# Side-chain changes in a minibinder against a DUF4180 domain-containing protein

The target is a DUF4180 domain-containing protein from Bacillota.

Target sequence: MNYRVVNKNNVKYIEFASEAWKLSSEQDVVDCISICMEKDIYTIIFPSKVLSEDFFNLKTRLAGMALQKFINYHVKVAVIIEDEEQYNDRFKEMIMEANKGNNFRTFKNIQEAEIWISKL

Starting minibinder sequence: SLSPEDLEALQELKNLVKEKQGMNDDAADIMVKFARLEPEPEEVEEFLREVGVDDPDKFRRIKEAAMRR

Predicted structure:
């Protein structure tokens, strides 16, 4: 699991990287939360490529379980999605609902995600 | 569209998720919304069993509300 701590311009977050790892199980979500607790930073940025195909397939329930655990442990999550058109309608509906709240949001680029994080 | 009875059933599901799964209000809200995104009746039924919806009439009402578009 590759991650880095970003601390700049009044924003702190943990950014995960996808080179050899993808979020694909409940244990991966728990591990992400554990890192947040260890670093005392409760904000995450995921590039979309860190998220497994199972995450984007709502039938697996991975996305639902992930969001409820992040929200329940007070972890704010931003996902960077450059091209929303590649995802199916069910996933698009899920992110539309999540974006109405202030716990899990999607952004086209990291700069927009950092703006959201600065206002948390 | 959701009737008043459907809205009541979904509120019951939210309350059960909070009580039986230990979720805060925001987490429970998202879980109820995700139950309604499930495409198959069997997947909704499995979720309701996992939450612990034991009463047959409550189970039926919540399932119908979750399945309604």
């Amino acid at each position: 699991m590759n991650y880095r701590v970003v601390n700049k311009n009044n924003v702190k977050y943990i950014e995960f990287a996808s080179e050899a790892w993808k979020l694909s199980s409940e244990q991966d979500v728990v591990d992400c939360i554990s890192i947040c607790m260890e670093k005392d930073i409760y904000t995450i940025i995921f590039p979309s490529k860190v998220l497994s195909e199972d995450f984007f397939n709502l039938k697996t329930r991975l996305a639902g379980m992930a969001l409820q655990k992040f929200i329940n442990y007070h972890v704010k999550v931003a996902v960077i999605i450059e091209d929303e058109e590649q995802y199916n309608d069910r996933f698009k509906e899920m992110i539309m609902e999540a974006n109405k709240g202030n716990n899990f949001r999607t952004f086209k680029n990291i700069q927009e995600a950092e703006i959201w994080i600065s206002k948390l | 569209s959701l009737s008043p009875e459907d809205l009541e059933a979904l509120q019951e599901l939210k309350n059960l998720v909070k009580e039986k799964q230990g979720m805060n209000d925001d987490a429970a809200d998202i879980m109820v919304k995700f139950a309604r995104l499930e495409p198959e009746p069997e997947e909704v039924e499995e979720f309701l069993r996992e939450v612990g919806v034991d009463d047959p009439d409550k189970f039926r009402r919540i399932k119908e509300a979750a399945m309604r578009r």

All structures and binding outcomes described here are computational estimates, and none has been measured.

## Helices 2 and 3 of the binder

Design 1 makes the change F47L in helix 3 of the starting binder and comes out ahead in the prediction. The phenylalanine only grazes target R61, and the leucine has no stable target contact. Nearby, binder E38 gains packing against target K59 and R90 and a backbone hydrogen bond to R61. Binder A27 and M31 lose target Q68, and binder E50 loses its salt bridge with target R61. The benefit may be indirect, with a smaller side chain letting the neighbouring loop settle differently. This design becomes the current lead.

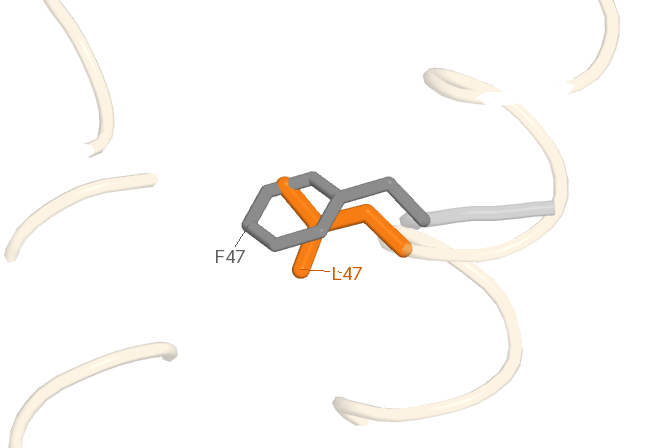
F47L, with the old binder laid onto the new pose and no target residue near enough to draw; close-ups show old side chains in gray, new ones in orange and target residues in blue. Only one of the repeated predictions is pictured each time, with dashes for its possible hydrogen bonds; the text goes by what most predictions agree on, which may be fewer bonds.

Design 2 introduces L37F in helix 2, and the modelled interaction is essentially unchanged. The leucine lies against target L58 and M94 and makes a backbone hydrogen bond to R90. The phenylalanine keeps L58, gives up M94 and bonds through its backbone to target R61 instead, while binder F34 gains contacts with target R61 and A63. The exchange appears to be an even one, and the current lead stays.

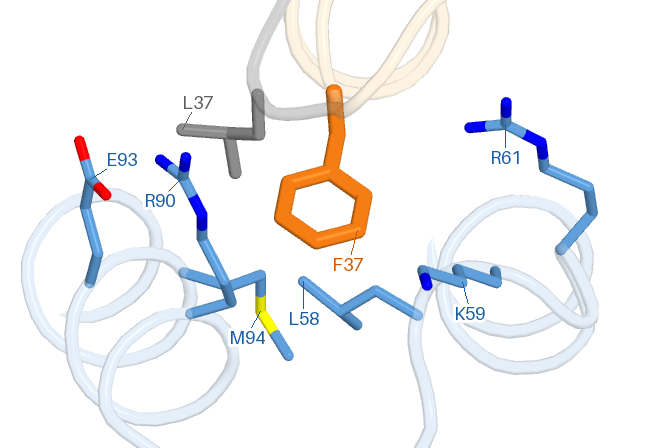
L37F among target L58, K59, R61, R90, E93 and M94.

With I30F, also in helix 2, design 3 comes out level with the current lead in the prediction. The isoleucine touches target Q68 and I71, and the ring extends that coverage to G64 and L67. Binder F34, however, moves from target L67 to L58, so the new ring may partly be taking over surface that was already covered. The change is not kept.

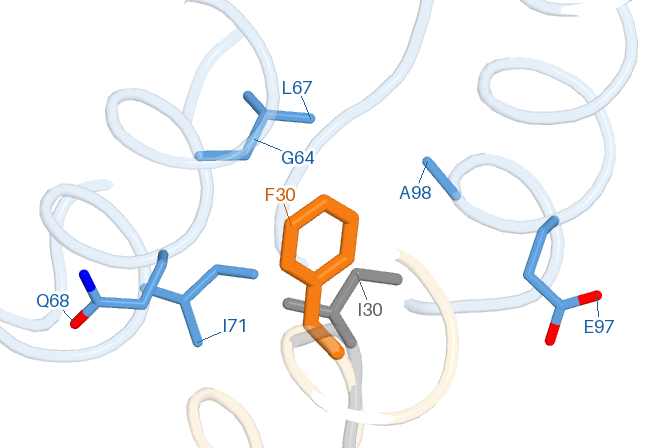
I30F beside target G64, L67, Q68 and I71.

Design 4 combines L16I, I30F, L37F and E43D, for a large predicted gain. Binder F30 again spans target G64, L67, Q68 and I71, but F37 now rests on target E93, M94 and E97, where a ring can cover the methionine and the nonpolar stems of the glutamates. In helix 3, D43 trades the old salt bridge with target R61 for packing against K59. Position 16, in helix 1, has no stable target contact before or after.

Elsewhere, binder N24 adds hydrogen bonds and packing with target N72, while binder D26 loses target N103 and binder F34 loses target L67 and M94. Neither phenylalanine helps alone, so the changes may cooperate, although this comparison cannot divide the credit. All four pass into the current lead.

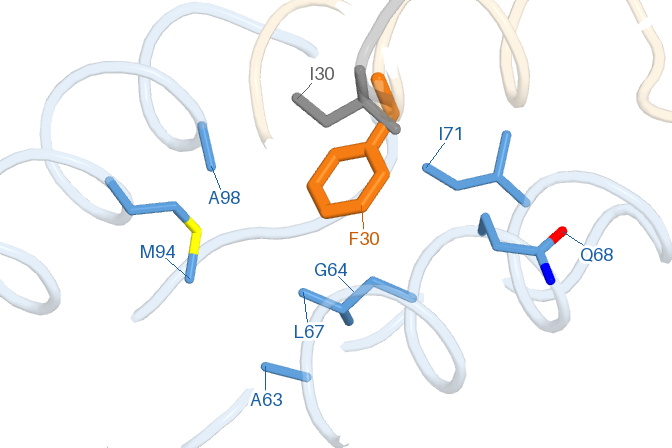
I30F in design 4, with target G64, L67, Q68, I71 and M94 among the surrounding residues.

## Contacts around target M94, R61 and L58

Design 5 reverses one of those changes with F37L, and the modelled interaction gets weaker. The leucine keeps target M94 but no longer reaches E93 or E97, and the salt bridge from binder K33 to target E97 disappears. The ring therefore contributes in this background, plausibly through a placement that it does not adopt in design 2. F37 is retained.

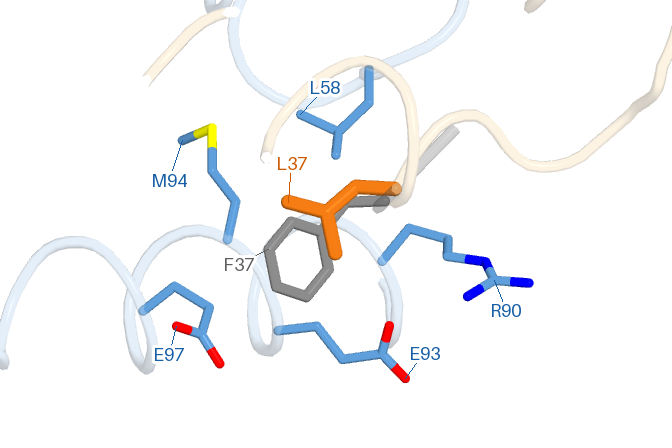
F37L facing target L58, R90, E93, M94 and E97.

E50Y, in helix 3, gives design 6 a large predicted loss. The glutamate forms a salt bridge with target R61, whereas the tyrosine finds no lasting partner. Helix 2 is affected too: binder M31 loses target G64, and binder F34 loses target R61 and A63. Either the missing charge or the bulky ring could be responsible, and this design alone cannot distinguish them.

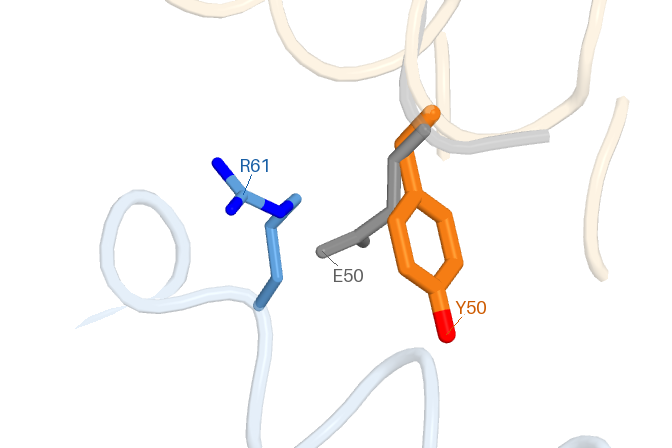
E50Y next to target R61.

Design 7 carries E38D, in the loop after helix 2, and falls far behind in the prediction. The glutamate hydrogen-bonds to the backbone of target K59, while the aspartate merely brushes target R61 and R90. More distant contacts also go, between binder G22, A27 and M31 and target N72, Q68 and G64, respectively. A carboxylate held closer to the main chain probably cannot reach the same partner, yet remains costly to shield from water.

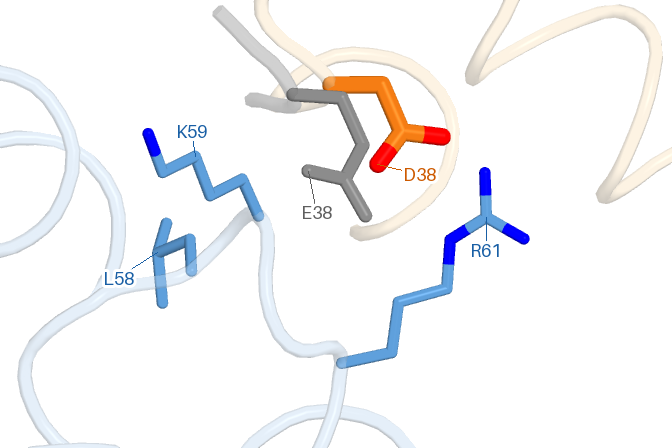
E38D alongside target L58, K59 and R61.

In design 8, N24L, M31T, F37Y and E38D together bring a large predicted loss. The binder cannot be placed reliably on the target, so its new contacts are unknown. In the current lead, these positions engage target N72, the G64 and Q68 surface, the M94 patch and the K59 backbone, respectively. E38D is already unfavorable alone, and the effects of the other changes cannot be separated from it.

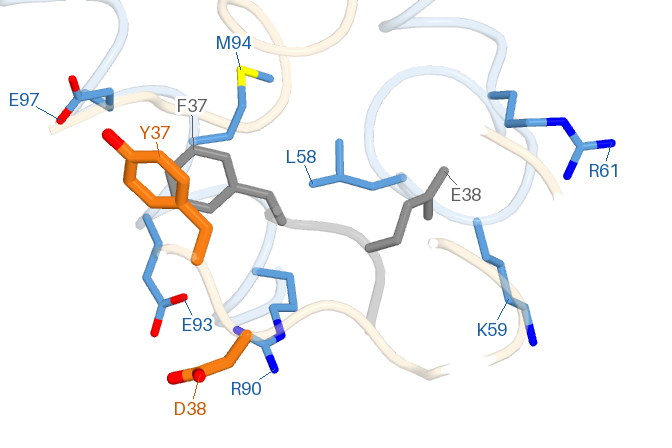
F37Y and E38D, with the variant laid onto the earlier design's pose near target L58, K59, R61, E93, M94 and E97.

Design 9 makes the single change F37K, and the modelled interaction gets much weaker. Again the position of the binder is too uncertain for contacts to be read. Lysine might seem a natural partner for target E93 and E97, but the phenylalanine it replaces packs across those residues and M94. The result suggests that a broad nonpolar face matters more here than an opposite charge.

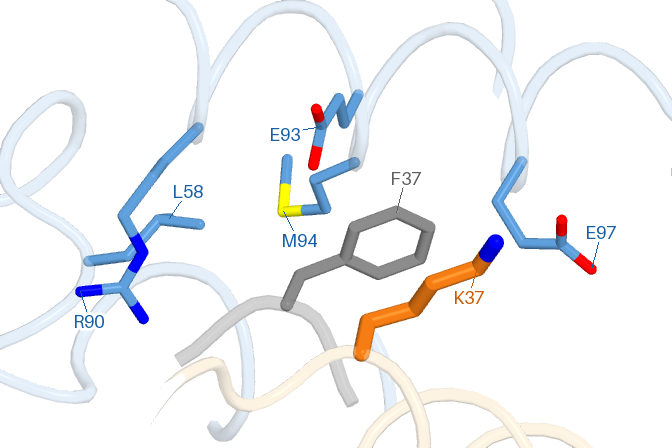
F37K with target L58, R90, E93, M94 and E97.

Design 10 changes the loop with E38L and yields a predicted gain. The hydrogen bond to the backbone of target K59 gives way to packing against target L58, and binder F34 regains target M94 while losing A63. Leucine is close in size to the aspartate of design 7, so their opposite outcomes point to polarity: hydrocarbon seems to suit the surface beside target L58 better than a short charged group. This design becomes the current lead.

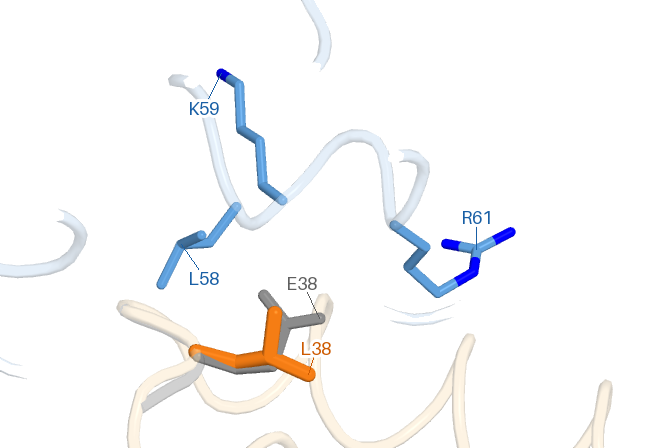
E38L alongside target L58, K59 and R61.

## The face of helix 2 and its flanking residues

Design 11, with F37L, D43E, L47Y and M67K, comes out far behind in the prediction. Binder L37 touches target L58, E93 and M94 but not E97, and binder K33 also loses E97, echoing design 5. Binder E43 and Y47 keep their predecessors' packing on target K59 and R61, although binder P39 leaves K59. Position 67, in helix 4, has no stable target contact in either form. Removing the ring at 37 probably explains part of the loss, but the contacts do not clearly account for its size.

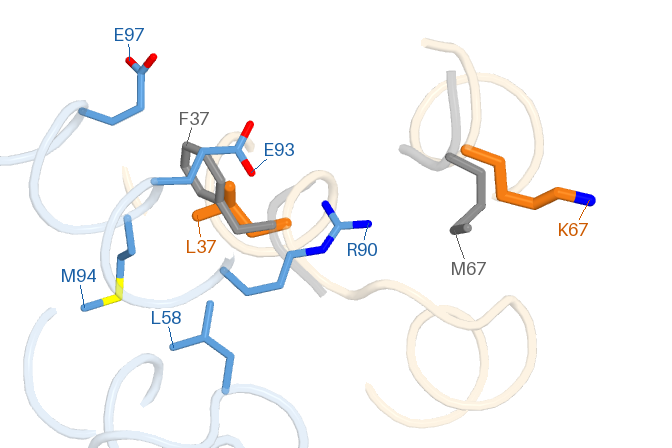
F37L and M67K, shown with target L58, R90, E93, M94 and E97.

R36P, L38E, L47R and R69M make up design 12, whose modelled interaction is much weaker. Binder position 38 loses target L58, and the backbone of positions 36 to 38 now hydrogen-bonds to target R90. Binder R47 scarcely meets target R61, a residue of like charge on which the leucine packs. R69M removes a positive charge near target R90, but some hydrogen bonds to target N72 are lost across the interface. Proline may distort the end of helix 2, though no single cause is isolated.

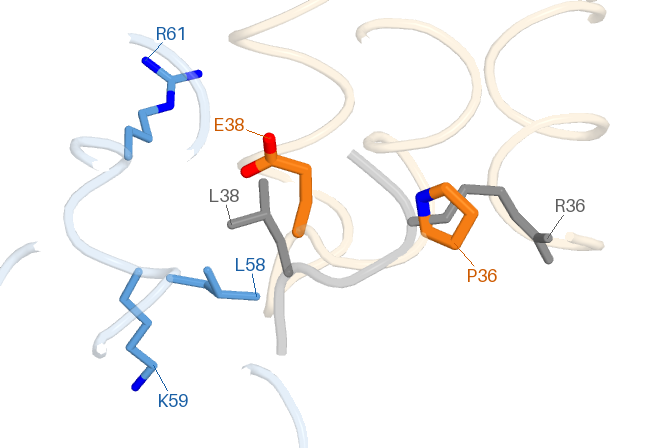
L38E and R36P, shown with target L58, K59 and R61.

Design 13 places F34T in helix 2 and incurs a predicted loss. The phenylalanine bridges target L58, R61, G64 and M94, of which the threonine keeps only M94. Binder F30 shifts from target G64 and Q68 toward F104, and binder M31 also loses Q68. A small polar residue apparently cannot fill this central space or hold its neighbours in position.

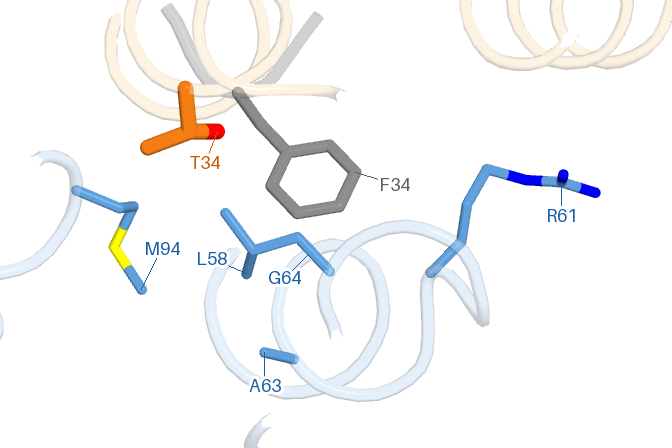
F34T amid target L58, R61, A63, G64 and M94.

E50I, in design 14, leaves the modelled interaction about as strong as before. The isoleucine gives up the salt bridge with target R61 but still packs against that residue, and no other contact changes. The charge at binder position 50 thus appears dispensable, perhaps because binder E46 also pairs with R61. The loss with tyrosine in design 6 more likely reflects bulk or shape, although the backgrounds differ. The current lead keeps E50.

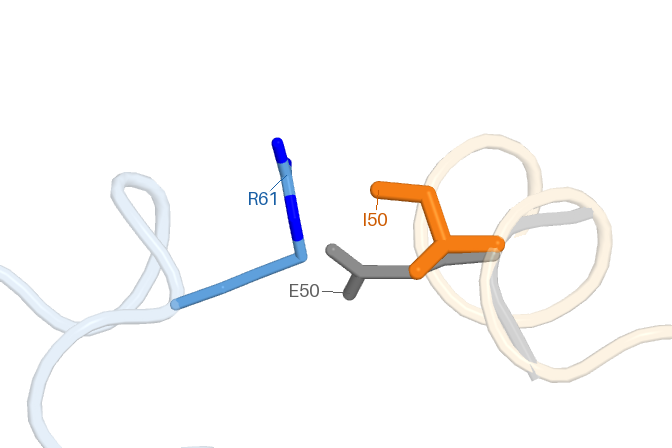
E50I next to target R61.

Design 15 brings together M23Q, K33I, L38A and E46W, and the predicted loss is large. Binder I33 and W46 still touch target E97 and R61, respectively, but neither can form the salt bridge it replaces. Binder A38 no longer reaches target L58. In the loop before helix 2, Q23 keeps target Q68 and adds N72, while its neighbours G22 and N24 lose hydrogen bonds to N72. Lost charge pairing and poorer loop contacts may both contribute.

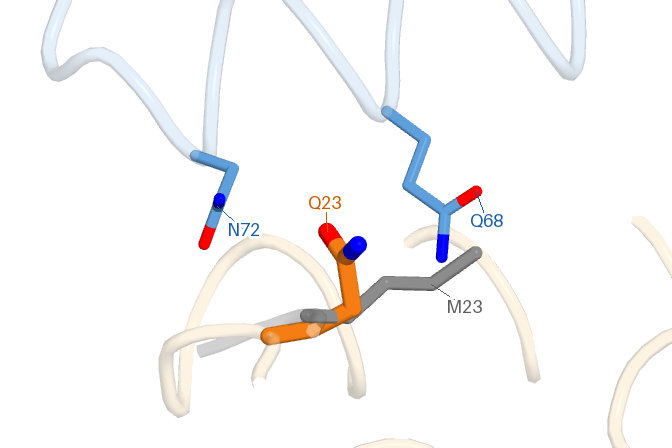
M23Q beside target Q68 and N72.

Design 16 contains N24K, F37M, P39E and D43E and comes out behind in the prediction. Binder K24 keeps the backbone-mediated bonds with target N72 and reaches H74, but loses the asparagine's packing and side-chain bond to N72. Binder M37 covers the same residues as the ring. Binder E39 and E43 form salt bridges with target R90, while binder E50 comes near the like-charged target E26. The new salt bridges seem insufficient to offset the other alterations, and none of the changes is kept.

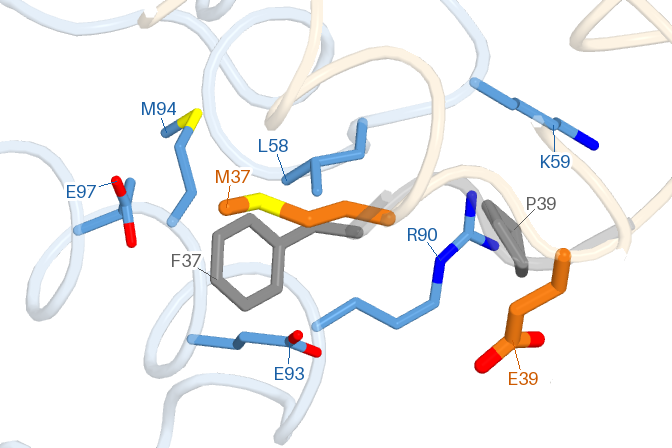
F37M and P39E among target L58, K59, R90, E93, M94 and E97.

Design 17 restores the starting residue with F30I, and the modelled interaction weakens. The isoleucine holds target L67, Q68 and I71 and adds A98, but loses G64. Glycine leaves a shallow hollow on a helix surface, which a flat ring may cover more fully. Since the two residues are level in design 3, the advantage of binder F30 seems to depend on the surrounding sequence.

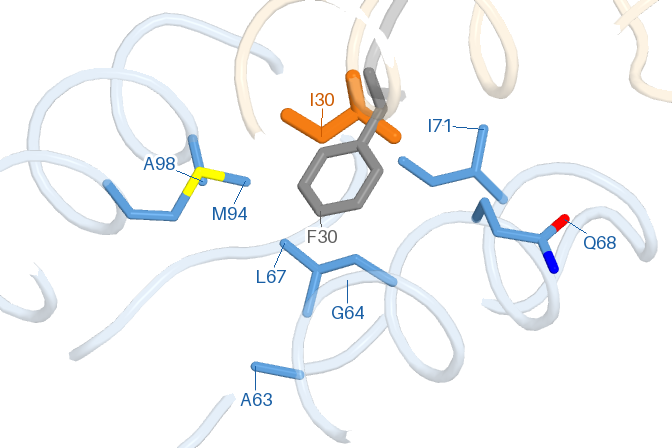
F30I against target G64, L67, Q68, I71 and A98.

## The rim near target R90

R36Y, in helix 2, puts design 18 far behind in the prediction. Arginine and tyrosine alike make only glancing contact with target R90. Binder K33 loses its packing on target E97, and binder F34 moves from target M94 to A63. These modest shifts do not explain so large a loss, and an effect on the binder's own structure is only a possibility.

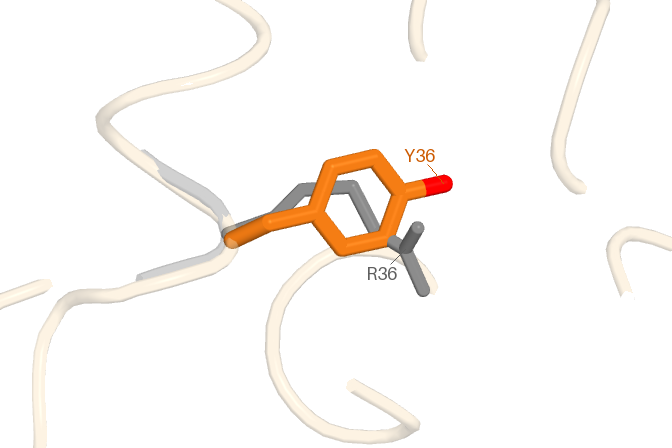
R36Y, with no target residue close enough to be drawn.

Design 19 alters the binder's C-terminal residue with R69L, resulting in a predicted loss. The arginine lies near the like-charged target R90, and the leucine makes no stable target contact. Although a possible repulsion is removed, binder K33 loses its packing and salt bridge with target E97, and binder F37 replaces L38 against target L58. Those indirect changes may outweigh any electrostatic relief.

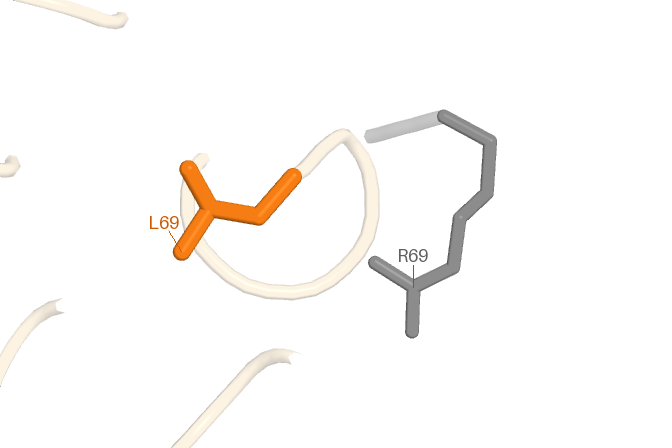
R69L, with the old binder laid onto the new pose and no target residue near enough to appear.

## The interface as a whole

Design 10 ranks highest overall and comes out far ahead of the starting binder in the prediction, with a confidently modelled interface. It carries L16I, I30F, L37F, E38L, E43D and F47L.

Its sequence: SLSPEDLEALQELKNIVKEKQGMNDDAADFMVKFARFLPEPEDVEELLREVGVDDPDKFRRIKEAAMRR

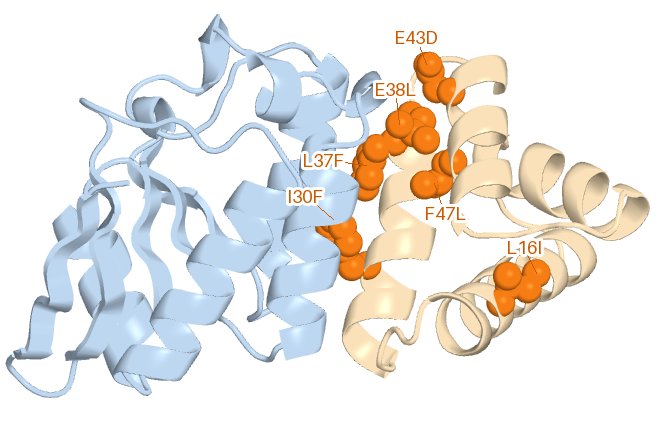
The whole complex of design 10, with the target in pale blue, the binder in pale orange and side chains that differ from the start as orange spheres.

The predictions favor a binder with an aromatic face on helix 2: F30 over target G64, L67, Q68 and I71, F34 between target L58, R61, G64 and M94, and F37 across target E93, M94 and E97. Each smaller residue tried alone in place of one of these rings weakens the modelled interaction once the face is assembled, although neither F30 nor F37 helps when introduced by itself. Leucine at binder position 38 extends the nonpolar surface onto target L58, and leucine is preferred to phenylalanine at binder position 47.

Around that face, the favored design keeps polar partners. Binder G22 and N24 hydrogen-bond to target N72, binder K33 pairs with target E97, and binder E46 pairs with target R61, though none of these positions is tested alone. Binder position 50 accepts either glutamate or isoleucine against target R61.

The predictions disfavor lysine at binder position 37, aspartate at 38 and tyrosine at 36 or 50. They also favor keeping binder R36 and R69, whose value is not apparent from their direct contacts with the target.